Substitutions in an antibody against the acid stress protein IbaG

The starting design is an antibody Fv modelled against the helices and neighbouring loops of IbaG, a bacterial acid stress protein. Every structure and every change in binding described here is computed, with nothing measured.

Target sequence: MAMNIKDIEALIKKKLPDAKIVIKDLVGDNNHFSAEIVSKEFNGKSRIEQHKMVYNALSEELKEDLHALSIKTMEEK

Starting design: VH: EVQLVESGGGLVQPGGSLRLSCAASGFTEPDGSVHWVRQAPGKGLEWVASIFIVLDNTYYADSVKGRFTISADTSKNTAYLQMNSLRAEDTAVYYCARGSEIDQRIFAYWGQGTLVTVSS VL: DIQMTQSPSSLSASVGDRVTITCRASQSISNYLAWYQQKPGKAPKLLIYSASLLQSGVPSRFSGSRSGTDFTLTISSLQPEDFATYYCQQYNKYPYTFGQGTKVEIK

Co-folded model of the target and the binder:
């Protein structure tokens, strides 16, 4: 993956400025990541819609490596 | 535990149609990927189609473009392969597979396969 | 399209032998290579992804490596349950493509 954790976080923050984000390197290869994202922008949305918001923020930059990113999204109430 | 079960295979004449189903259970996330891989009798594996569910991105092998359509119904946790204009060379066991939580592009989970026979 | 060429097409080996199977990509695929095992009448099973990462639940006697466009699956000590056909598969670029397979027979 050409982008590091900080770059991924910045792209998410650009679309979701209020997001609280934790990203981990799942297997230590700097290529497979997990992201937990908490945002008020997820409130009232289905999990599919929440995931779509995150993937749309990243798809242009990550391209096919988007598929090595596992995400969990949570509302902030 | 994670399970995938294909159905819908059978005998069909050239030019006919079939719809394959891939029912999934044991998955905790409604998103992810589904892939179809086929194997002609006595032959190797051939990738057919993929869907990445959340963004609805679909991809097809050149040999099936325009004839096959992959889709998913997340409410039923089921993916489909609509096969139209079938040809003798489409005869194969069709497997569905899903990506892992780590990488959606690898075929981490497989069904048992369903046989499609295209013959006069 | 990226062609994946496996060698050998088949091999015979004894329990306990070290077995190597090679797969060559016709162009660079980075580390986007997986290995699958398939037993007769069964679906394939994922062994290795990203060229060298072991899939969960796969015995540690299986390993994968890369040198440029050459990829190797190694079974360090062949067991009777390892009788199967092995396939490499690239997932760098559509269409995803498999090697033709290597049949491993126990002597």
């Amino acid at each position: 993956m050409a982008m590091n954790i900080k770059d991924i976080e910045a792209l998410i923050k650009k679309k979701l400025p209020d997001a609280k984000i934790v990203i981990k390197d799942l297997v230590g290869d700097n290529n497979h990541f997990s992201a937990e994202i908490v945002s008020k922008e997820f409130n009232g949305k289905s999990r599919i819609e929440q995931h779509k918001m995150v993937y749309n923020a990243l798809s242009e930059e990550l391209k096919e490596d988007l598929h090595a990113l596992s995400i969990k999204t949570m509302e902030e109430k | 535990e994670v399970q995938l079960v294909e159905s819908g295979g059978g005998l069909v004449q050239p030019g006919g149609s079939l719809r394959l189903s891939c029912a999934a259970s044991g998955f905790t996330e409604p998103d992810g990927s589904v892939h179809w891989v086929r194997q002609a009798p006595g032959k190797g594996l051939e990738w057919v189609a993929s869907i990445f569910i959340v963004l609805d991105n679909t991809y097809y092998a050149d040999s099936v473009k325009g004839r096959f359509t992959i889709s998913a119904d997340t409410s039923k946790n089921t993916a489909y392969l609509q096969m139209n204009s079938l040809r003798a060379e489409d005869t194969a066991v069709y497997y569905c597979a899903r990506g892992s939580e780590i990488d959606q592009r690898i075929f981490a989970y497989w069904g048992q396969g369903t046989l499609v026979t295209v013959s006069s | 399209d990226i062609q994946m060429t496996q060698s050998p097409s088949s091999l015979s080996a004894s329990v306990g032998d070290r077995v190597t199977i090679t797969c060559r990509a016709s162009q660079s695929i980075s580390n986007y290579l997986a290995w699958y095992q398939q037993k007769p009448g069964k679906a394939p099973k994922l062994l290795i992804y990203s060229a060298s990462l072991l899939q969960s639940g796969v015995p540690s006697r299986f390993s994968g490596s890369r040198s440029g466009t050459d990829f190797t699956l190694t079974i360090s000590s062949l067991q009777p349950e390892d009788f199967a056909t092995y396939y490499c598969q690239q997932y760098n670029k559509y269409p995803y493509t498999f090697g033709q397979g290597t049949k491993v027979e126990i002597k």

Residues are numbered sequentially along each chain, not by an antibody scheme. Heavy-chain CDR-H1 and CDR-H2 lie along the target helix bearing R47, H51 and Y55, while CDR-H3 reaches target H32 and the stretch from E64 to A68. The light chain meets target H32, E64 and D65. Each round alters the parent sequence, meaning the best design so far, and is compared with it.

In round 1, what does heavy-chain D103Q do? This CDR-H3 aspartate hydrogen-bonds to target H32 and rests against H32 and A68.

Result: The substitution is predicted to impair binding greatly, and the antibody can no longer be placed reliably on the target. Glutamine is longer and neutral, so the site may need aspartate's short reach, its charge, or both.

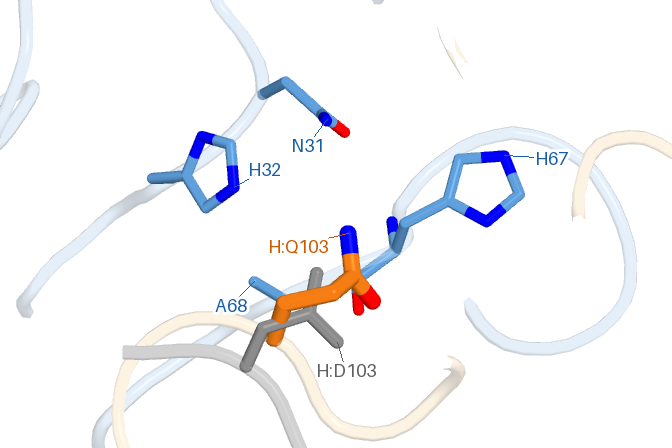
Heavy-chain D103Q, with the old side chain gray, the new one orange, and target N31, H32, H67 and A68 blue. Here and below, any dashes link polar atoms that lie close in one sampled model; some don't hold up in repeat predictions, and the text doesn't count them.

Round 2 turns to CDR-H2, where heavy-chain F52 lies against target H67. How does F52L fare?

Result: It ranks far worse, with no dependable model of the complex. Leucine is also hydrophobic, which suggests that the flat aromatic ring is what suits the histidine.

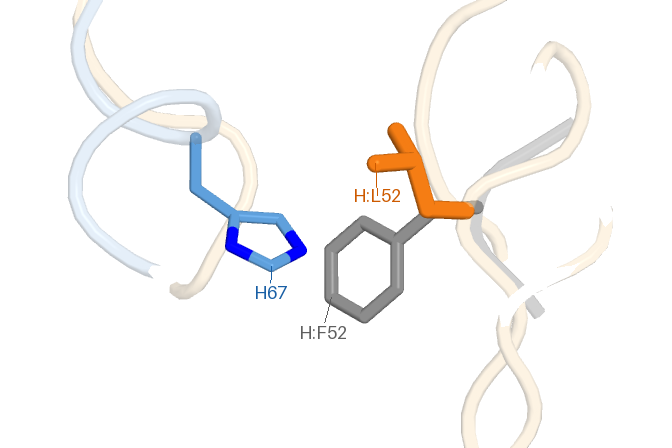
Heavy-chain F52L beside target H67.

What comes of heavy-chain T28Q/D103Y in round 3? T28, in CDR-H1, only grazes target R47, while D103 holds target H32 and A68.

Result: This variant is expected to be a much weaker binder, and its placement is uncertain. Round 1 makes loss of the aspartate the likelier cause, though the substitutions are not separated.

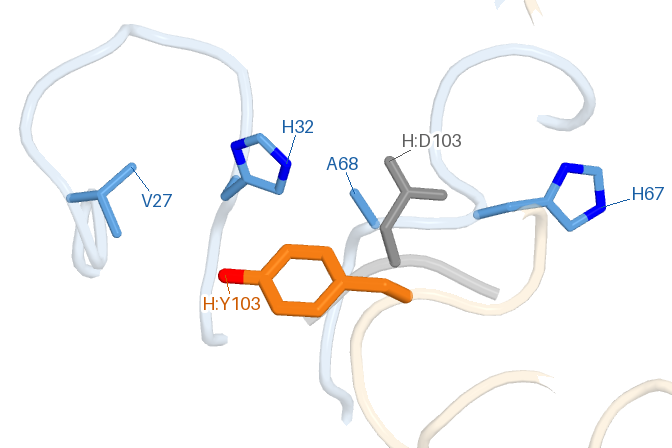
Heavy-chain D103Y among target V27, H32, H67 and A68.

Does heavy-chain E101L/D103Y behave differently in round 4? Besides the aspartate at target H32, it replaces a CDR-H3 glutamate that just reaches target S70.

Result: It also ranks far worse and yields no trustworthy arrangement. The loop loses two negative charges at once, but the missing aspartate is the common thread with rounds 1 and 3.

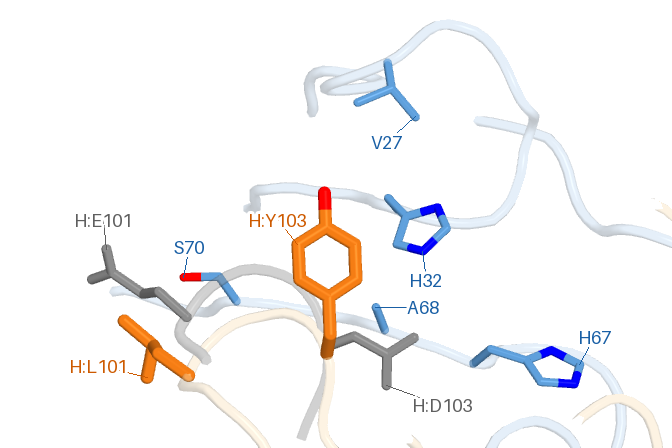
Heavy-chain E101L/D103Y near target H32, H67, A68 and S70.

Heavy-chain L55, in CDR-H2, leans on target Y55. What happens in round 5 with its isomer, through L55I?

Result: The substitution is predicted to impair binding. Isoleucine still meets target Y55, but heavy-chain Q104 loses its hydrogen bond to that tyrosine. Branching closer to the backbone may shift the packing around the ring.

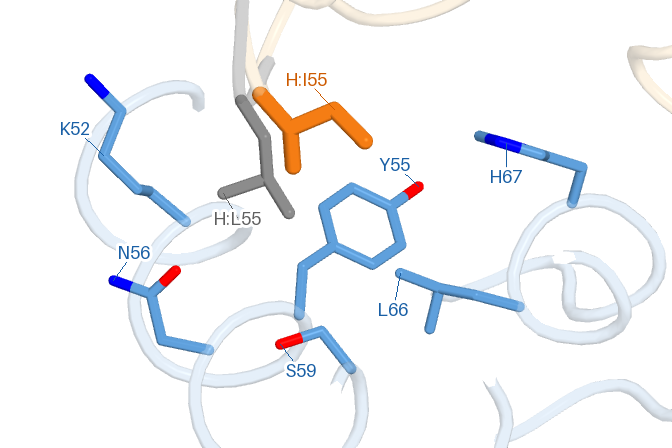
Heavy-chain L55I with target K52, Y55, N56 and L66.

Round 6 makes the reverse exchange in CDR-H3. How does heavy-chain I102L affect a position that sits against target H32?

Result: The design ranks worse. Leucine settles on target L26 in place of H32, suggesting that isoleucine's shape fits this spot better.

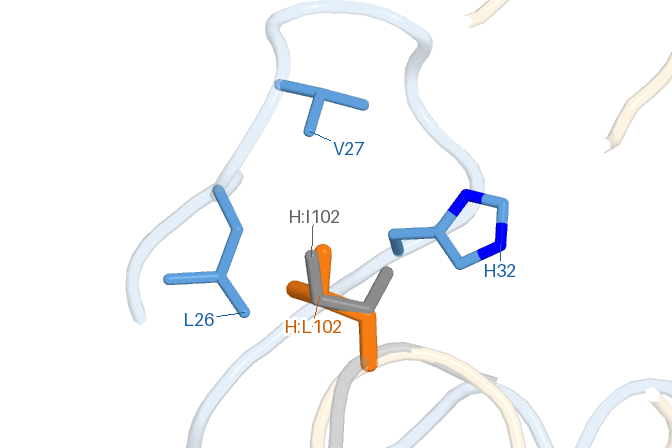
Heavy-chain I102L near target L26, V27 and H32.

What follows from heavy-chain V54L/light-chain S50D in round 7? V54, in CDR-H2, nestles among target H51, K52 and Y55, and S50, in CDR-L2, brushes target H32.

Result: A weaker binder is expected. The leucine loses target H51, and the aspartate hydrogen-bonds to target H32 but lies near the like charge of target D29. Some packing appears elsewhere, while heavy-chain F52 leaves target H67 and heavy-chain Q104 and R105 lose hydrogen bonds. Extra bulk, charge repulsion or both could be responsible.

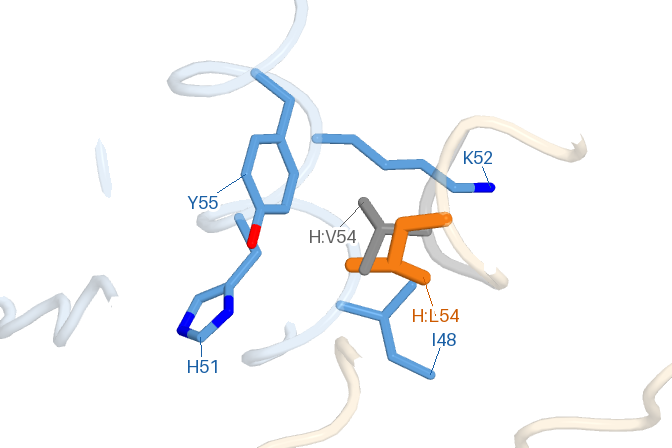
Heavy-chain V54L with target I48, H51, K52 and Y55.

Round 8 brings heavy-chain E29L/light-chain L53W. What is the effect of replacing a CDR-H1 glutamate salt-bridged to target R47 and a CDR-L2 leucine at the fringe of target V27, D29 and H32?

Result: The pair is predicted to impair binding. Tryptophan lies against target V27 and D29, but heavy-chain L29 finds no lasting partner and neighbouring P30 slips off target R47. The added packing apparently does not repay those losses.

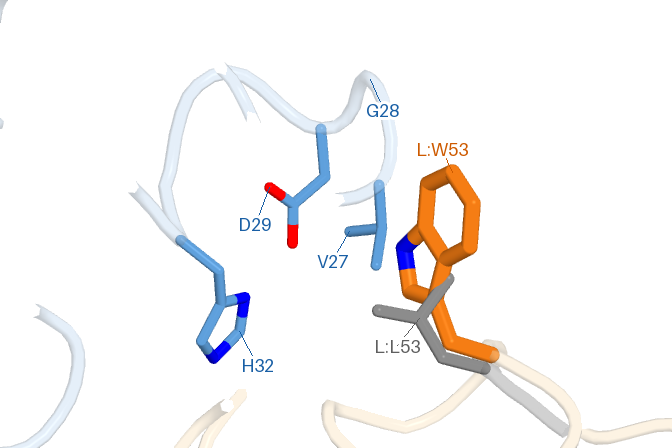
Light-chain L53W beside target V27, G28, D29 and H32.

In round 9, heavy-chain L55G removes the side chain resting on target Y55. How does the design respond?

Result: It ranks worse. Glycine hardly reaches the tyrosine, although heavy-chain T74 gains contact with target I48. Lost hydrophobic cover and a more flexible loop are plausible reasons.

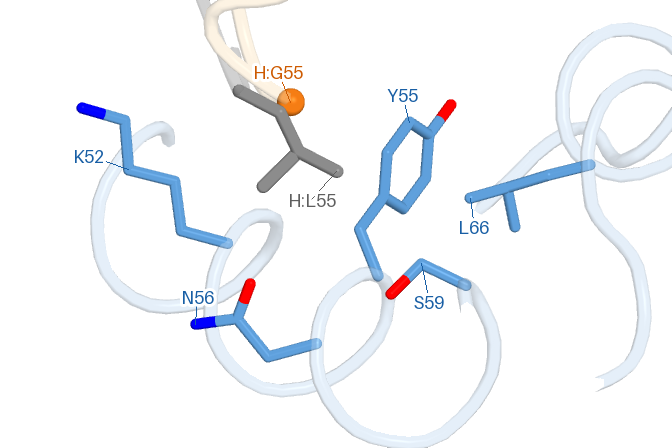
Heavy-chain L55G with target K52, Y55, N56, S59 and L66.

Light-chain Y32, in CDR-L1, hydrogen-bonds to target D65. What does Y32R do in round 10?

Result: It is predicted to improve binding, and this design becomes the parent sequence. Arginine forms a salt bridge with target D65, and light-chain Y94 adds packing against target E64. A positive charge probably complements this acidic pair better than a neutral hydroxyl does.

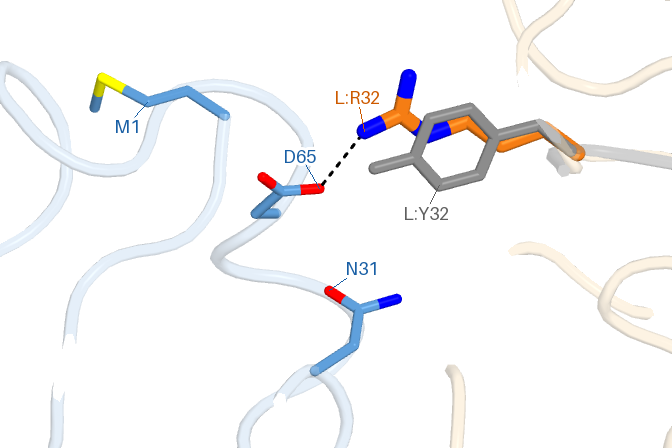
Light-chain Y32R near target M1, N31 and D65.

How does heavy-chain E29Q/I102K fare in round 11? It neutralizes the salt-bridge partner of target R47 and puts a charge where isoleucine meets target H32.

Result: The variant is expected to be a weaker binder. Both new side chains make only glancing contacts, heavy-chain P30 leaves target I48, and heavy-chain Q104 loses its hydrogen bond to target Y55. Each substitution gives up a defined interaction, so either may contribute.

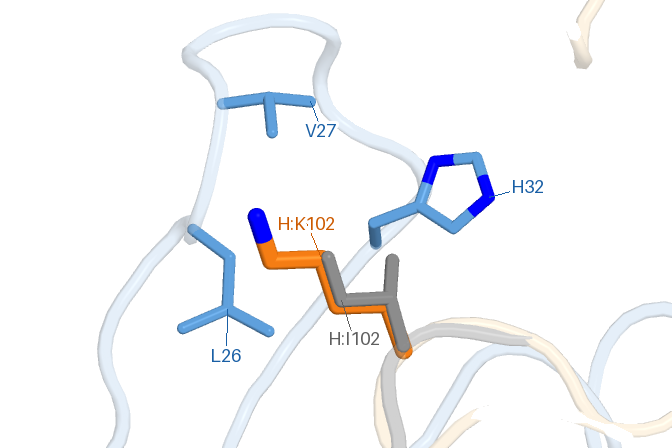
Heavy-chain I102K beside target L26, V27 and H32.

What about heavy-chain D31A/I102H in round 12? D31, in CDR-H1, touches and hydrogen-bonds to target H51, while I102 lies on target H32.

Result: This pair ranks worse. Alanine makes no persistent contact, and the new histidine moves to target L26, as leucine did. Packing on target I48 and E64 also thins. The outcome fits a preference for isoleucine at heavy-chain 102, but the alanine's share is unknown.

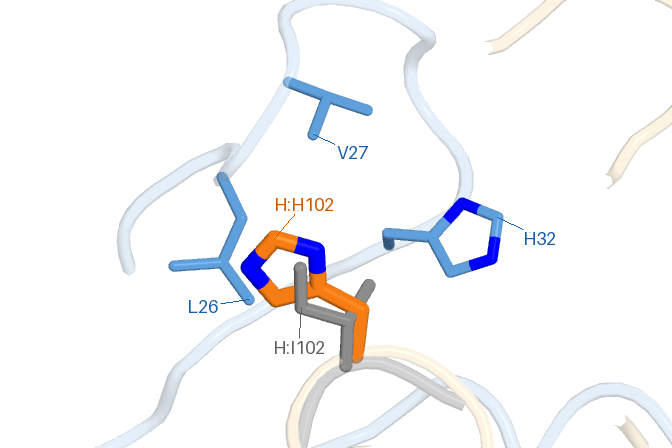
Heavy-chain I102H with target L26, V27 and H32.

Round 13 combines heavy-chain D31E/light-chain R32V. What happens when the acid at target H51 is lengthened and the arginine paired with target D65 becomes valine?

Result: Predicted binding is about unchanged, and the parent sequence stays. Valine does not engage the target, and heavy-chain R105 also loses its salt bridge to target D65. The glutamate, however, packs against target R47 and I48 and forms a salt bridge with R47. Gains at one charged patch may offset losses at the other.

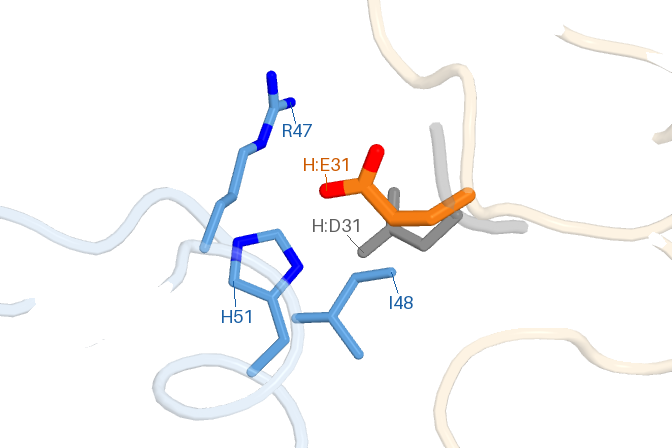
Heavy-chain D31E near target R47, I48 and H51.

What does heavy-chain Q104R/light-chain N92G do in round 14? Q104, in CDR-H3, hydrogen-bonds to target Y55, lies against target H67 and pairs with its backbone. N92, in CDR-L3, has no regular contact with the target.

Result: The design is expected to be a stronger binder, and both substitutions enter the parent sequence. Arginine keeps glutamine's contacts and adds hydrogen bonds to the backbone of target L66 and L69. Heavy-chain I102 gains target L26, though heavy-chain E29 loses its salt bridge in this model. Arginine's long side chain, rich in hydrogen-bond donors, suits backbone carbonyls and offers one explanation. The glycine makes no steady contact but could act through loop shape, so neither can be credited alone.

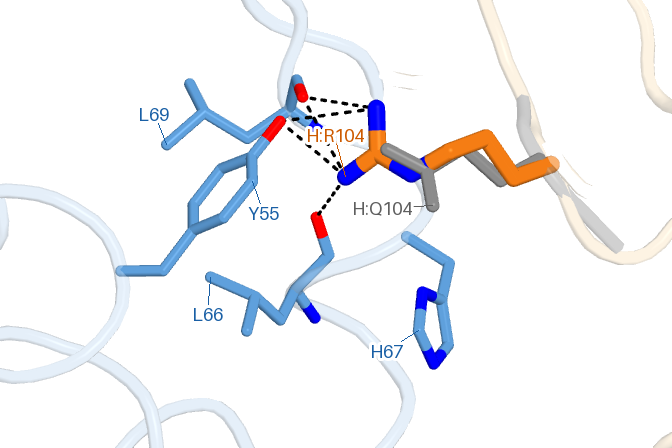
Heavy-chain Q104R among target Y55, L66, H67 and L69.

How does heavy-chain D31N/T58K compare in round 15? D31 now touches and hydrogen-bonds to both target H51 and Y55, whereas T58, in CDR-H2, has no settled partner on the target.

Result: It ranks better, and both substitutions are carried forward. Heavy-chain R104 gains packing on target Y55, yet the asparagine only skims target I48, the lysine makes no lasting contact, and heavy-chain P30 withdraws from target R47, I48 and H51. The contacts do not readily explain the gain.

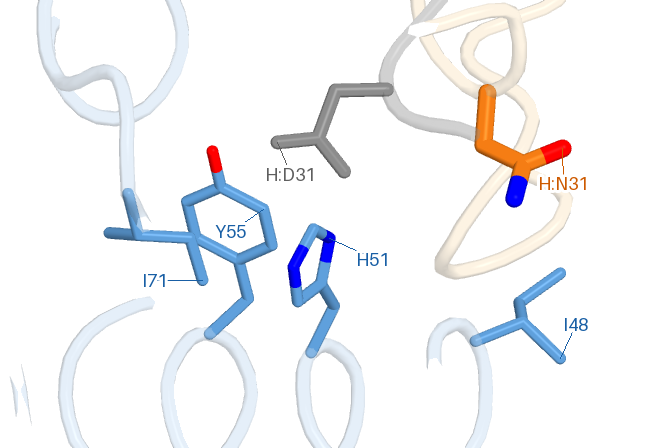
Heavy-chain D31N with target I48, H51, Y55 and I71.

In round 16, what comes of heavy-chain D103Y/light-chain R32M? The aspartate still holds target H32 and A68, and the arginine pairs with target D65.

Result: The pair is predicted to impair binding severely, leaving no reliable placement. The same arginine was lost without such a collapse in round 13, so suspicion falls mainly on D103Y.

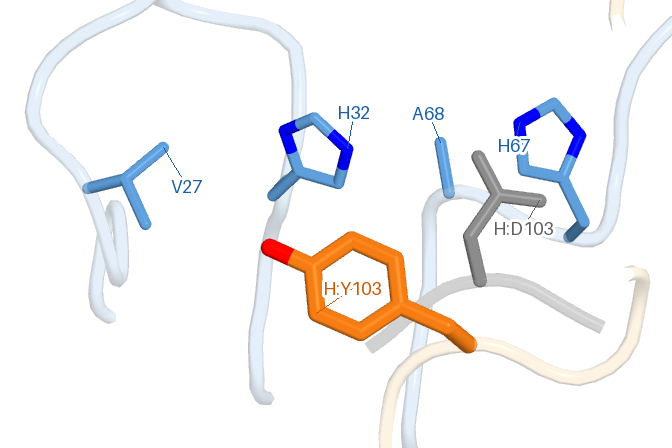
Heavy-chain D103Y beside target V27, H32, H67 and A68.

Round 17 adds a hydroxyl to the ring lying against target H67. What is the effect of heavy-chain F52Y?

Result: The design ranks far worse. Tyrosine still meets target H67, and heavy-chain N31 gains contact with target Y55, but light-chain Y94 loses its hydrogen bond and packing with target E64. The hydroxyl may disturb that neighbouring interaction, although the contacts only partly account for so large a drop.

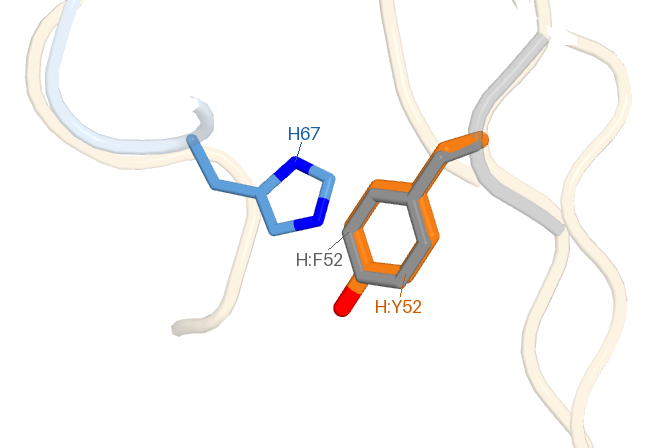
Heavy-chain F52Y next to target H67.

What does heavy-chain L55W/D103S do in round 18? It enlarges the leucine now resting on target K52 and Y55 and shortens the residue at target H32 and A68.

Result: A much weaker binder is expected, and the complex cannot be modelled with confidence. Serine may lack the reach and charge to replace aspartate, and tryptophan may crowd the helix, but their effects cannot be told apart.

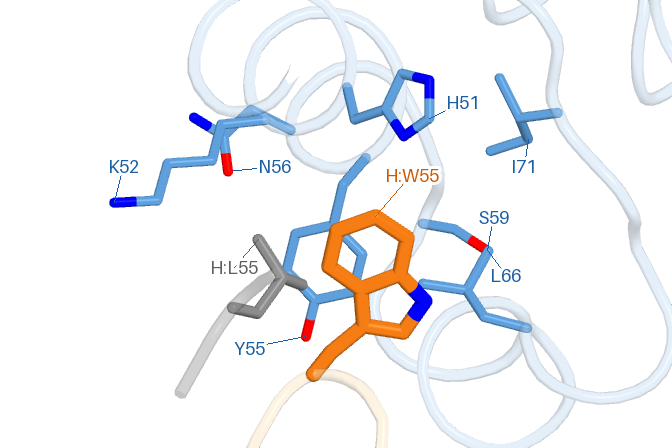
Heavy-chain L55W near target H51, K52, Y55, N56 and L66.

The best design overall comes from round 15 and carries heavy-chain D31N/T58K/Q104R with light-chain Y32R/N92G. It ranks far better than the starting design, and its interface is predicted with confidence.

Final design: VH: EVQLVESGGGLVQPGGSLRLSCAASGFTEPNGSVHWVRQAPGKGLEWVASIFIVLDNKYYADSVKGRFTISADTSKNTAYLQMNSLRAEDTAVYYCARGSEIDRRIFAYWGQGTLVTVSS VL: DIQMTQSPSSLSASVGDRVTITCRASQSISNRLAWYQQKPGKAPKLLIYSASLLQSGVPSRFSGSRSGTDFTLTISSLQPEDFATYYCQQYGKYPYTFGQGTKVEIK

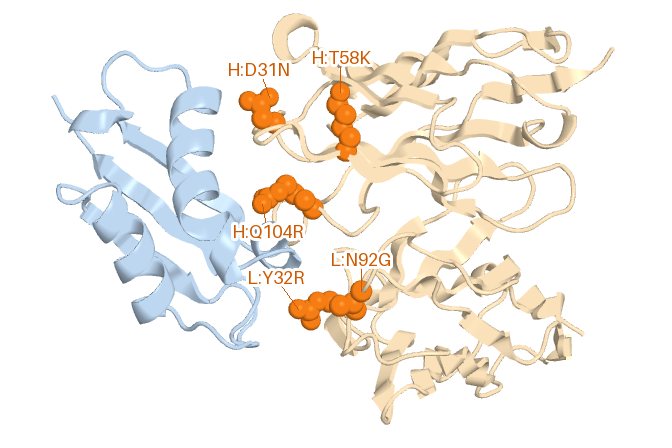
The whole final complex, with the target pale blue, the binder pale orange and side chains that differ from the start as orange spheres.

What does IbaG want from a binder? The predictions favor a closely fitted core around target H32 and H67. Heavy-chain 103 is best left as aspartate, since every design replacing it ranks far worse, and heavy-chain 52 as phenylalanine, for which neither leucine nor tyrosine stands in. Medium-sized hydrophobic residues complete the fit, with heavy-chain I102 on target H32 and heavy-chain V54 and L55 on the helix around target Y55.

They also favor positive charge facing target D65, supplied by light-chain R32 and heavy-chain R105, with light-chain Y94 holding target E64. Arginine at heavy-chain 104, tested only alongside light-chain G92, reaches the backbone of target L66 and L69. An acid near target R47 appears useful, and heavy-chain E29 makes that salt bridge in the final model, while heavy-chain 31 seems more tolerant of change. The predictions argue against reshaping the core, even with similar side chains, and more tentatively against trading a salt bridge for peripheral packing or placing an acid beside target D29.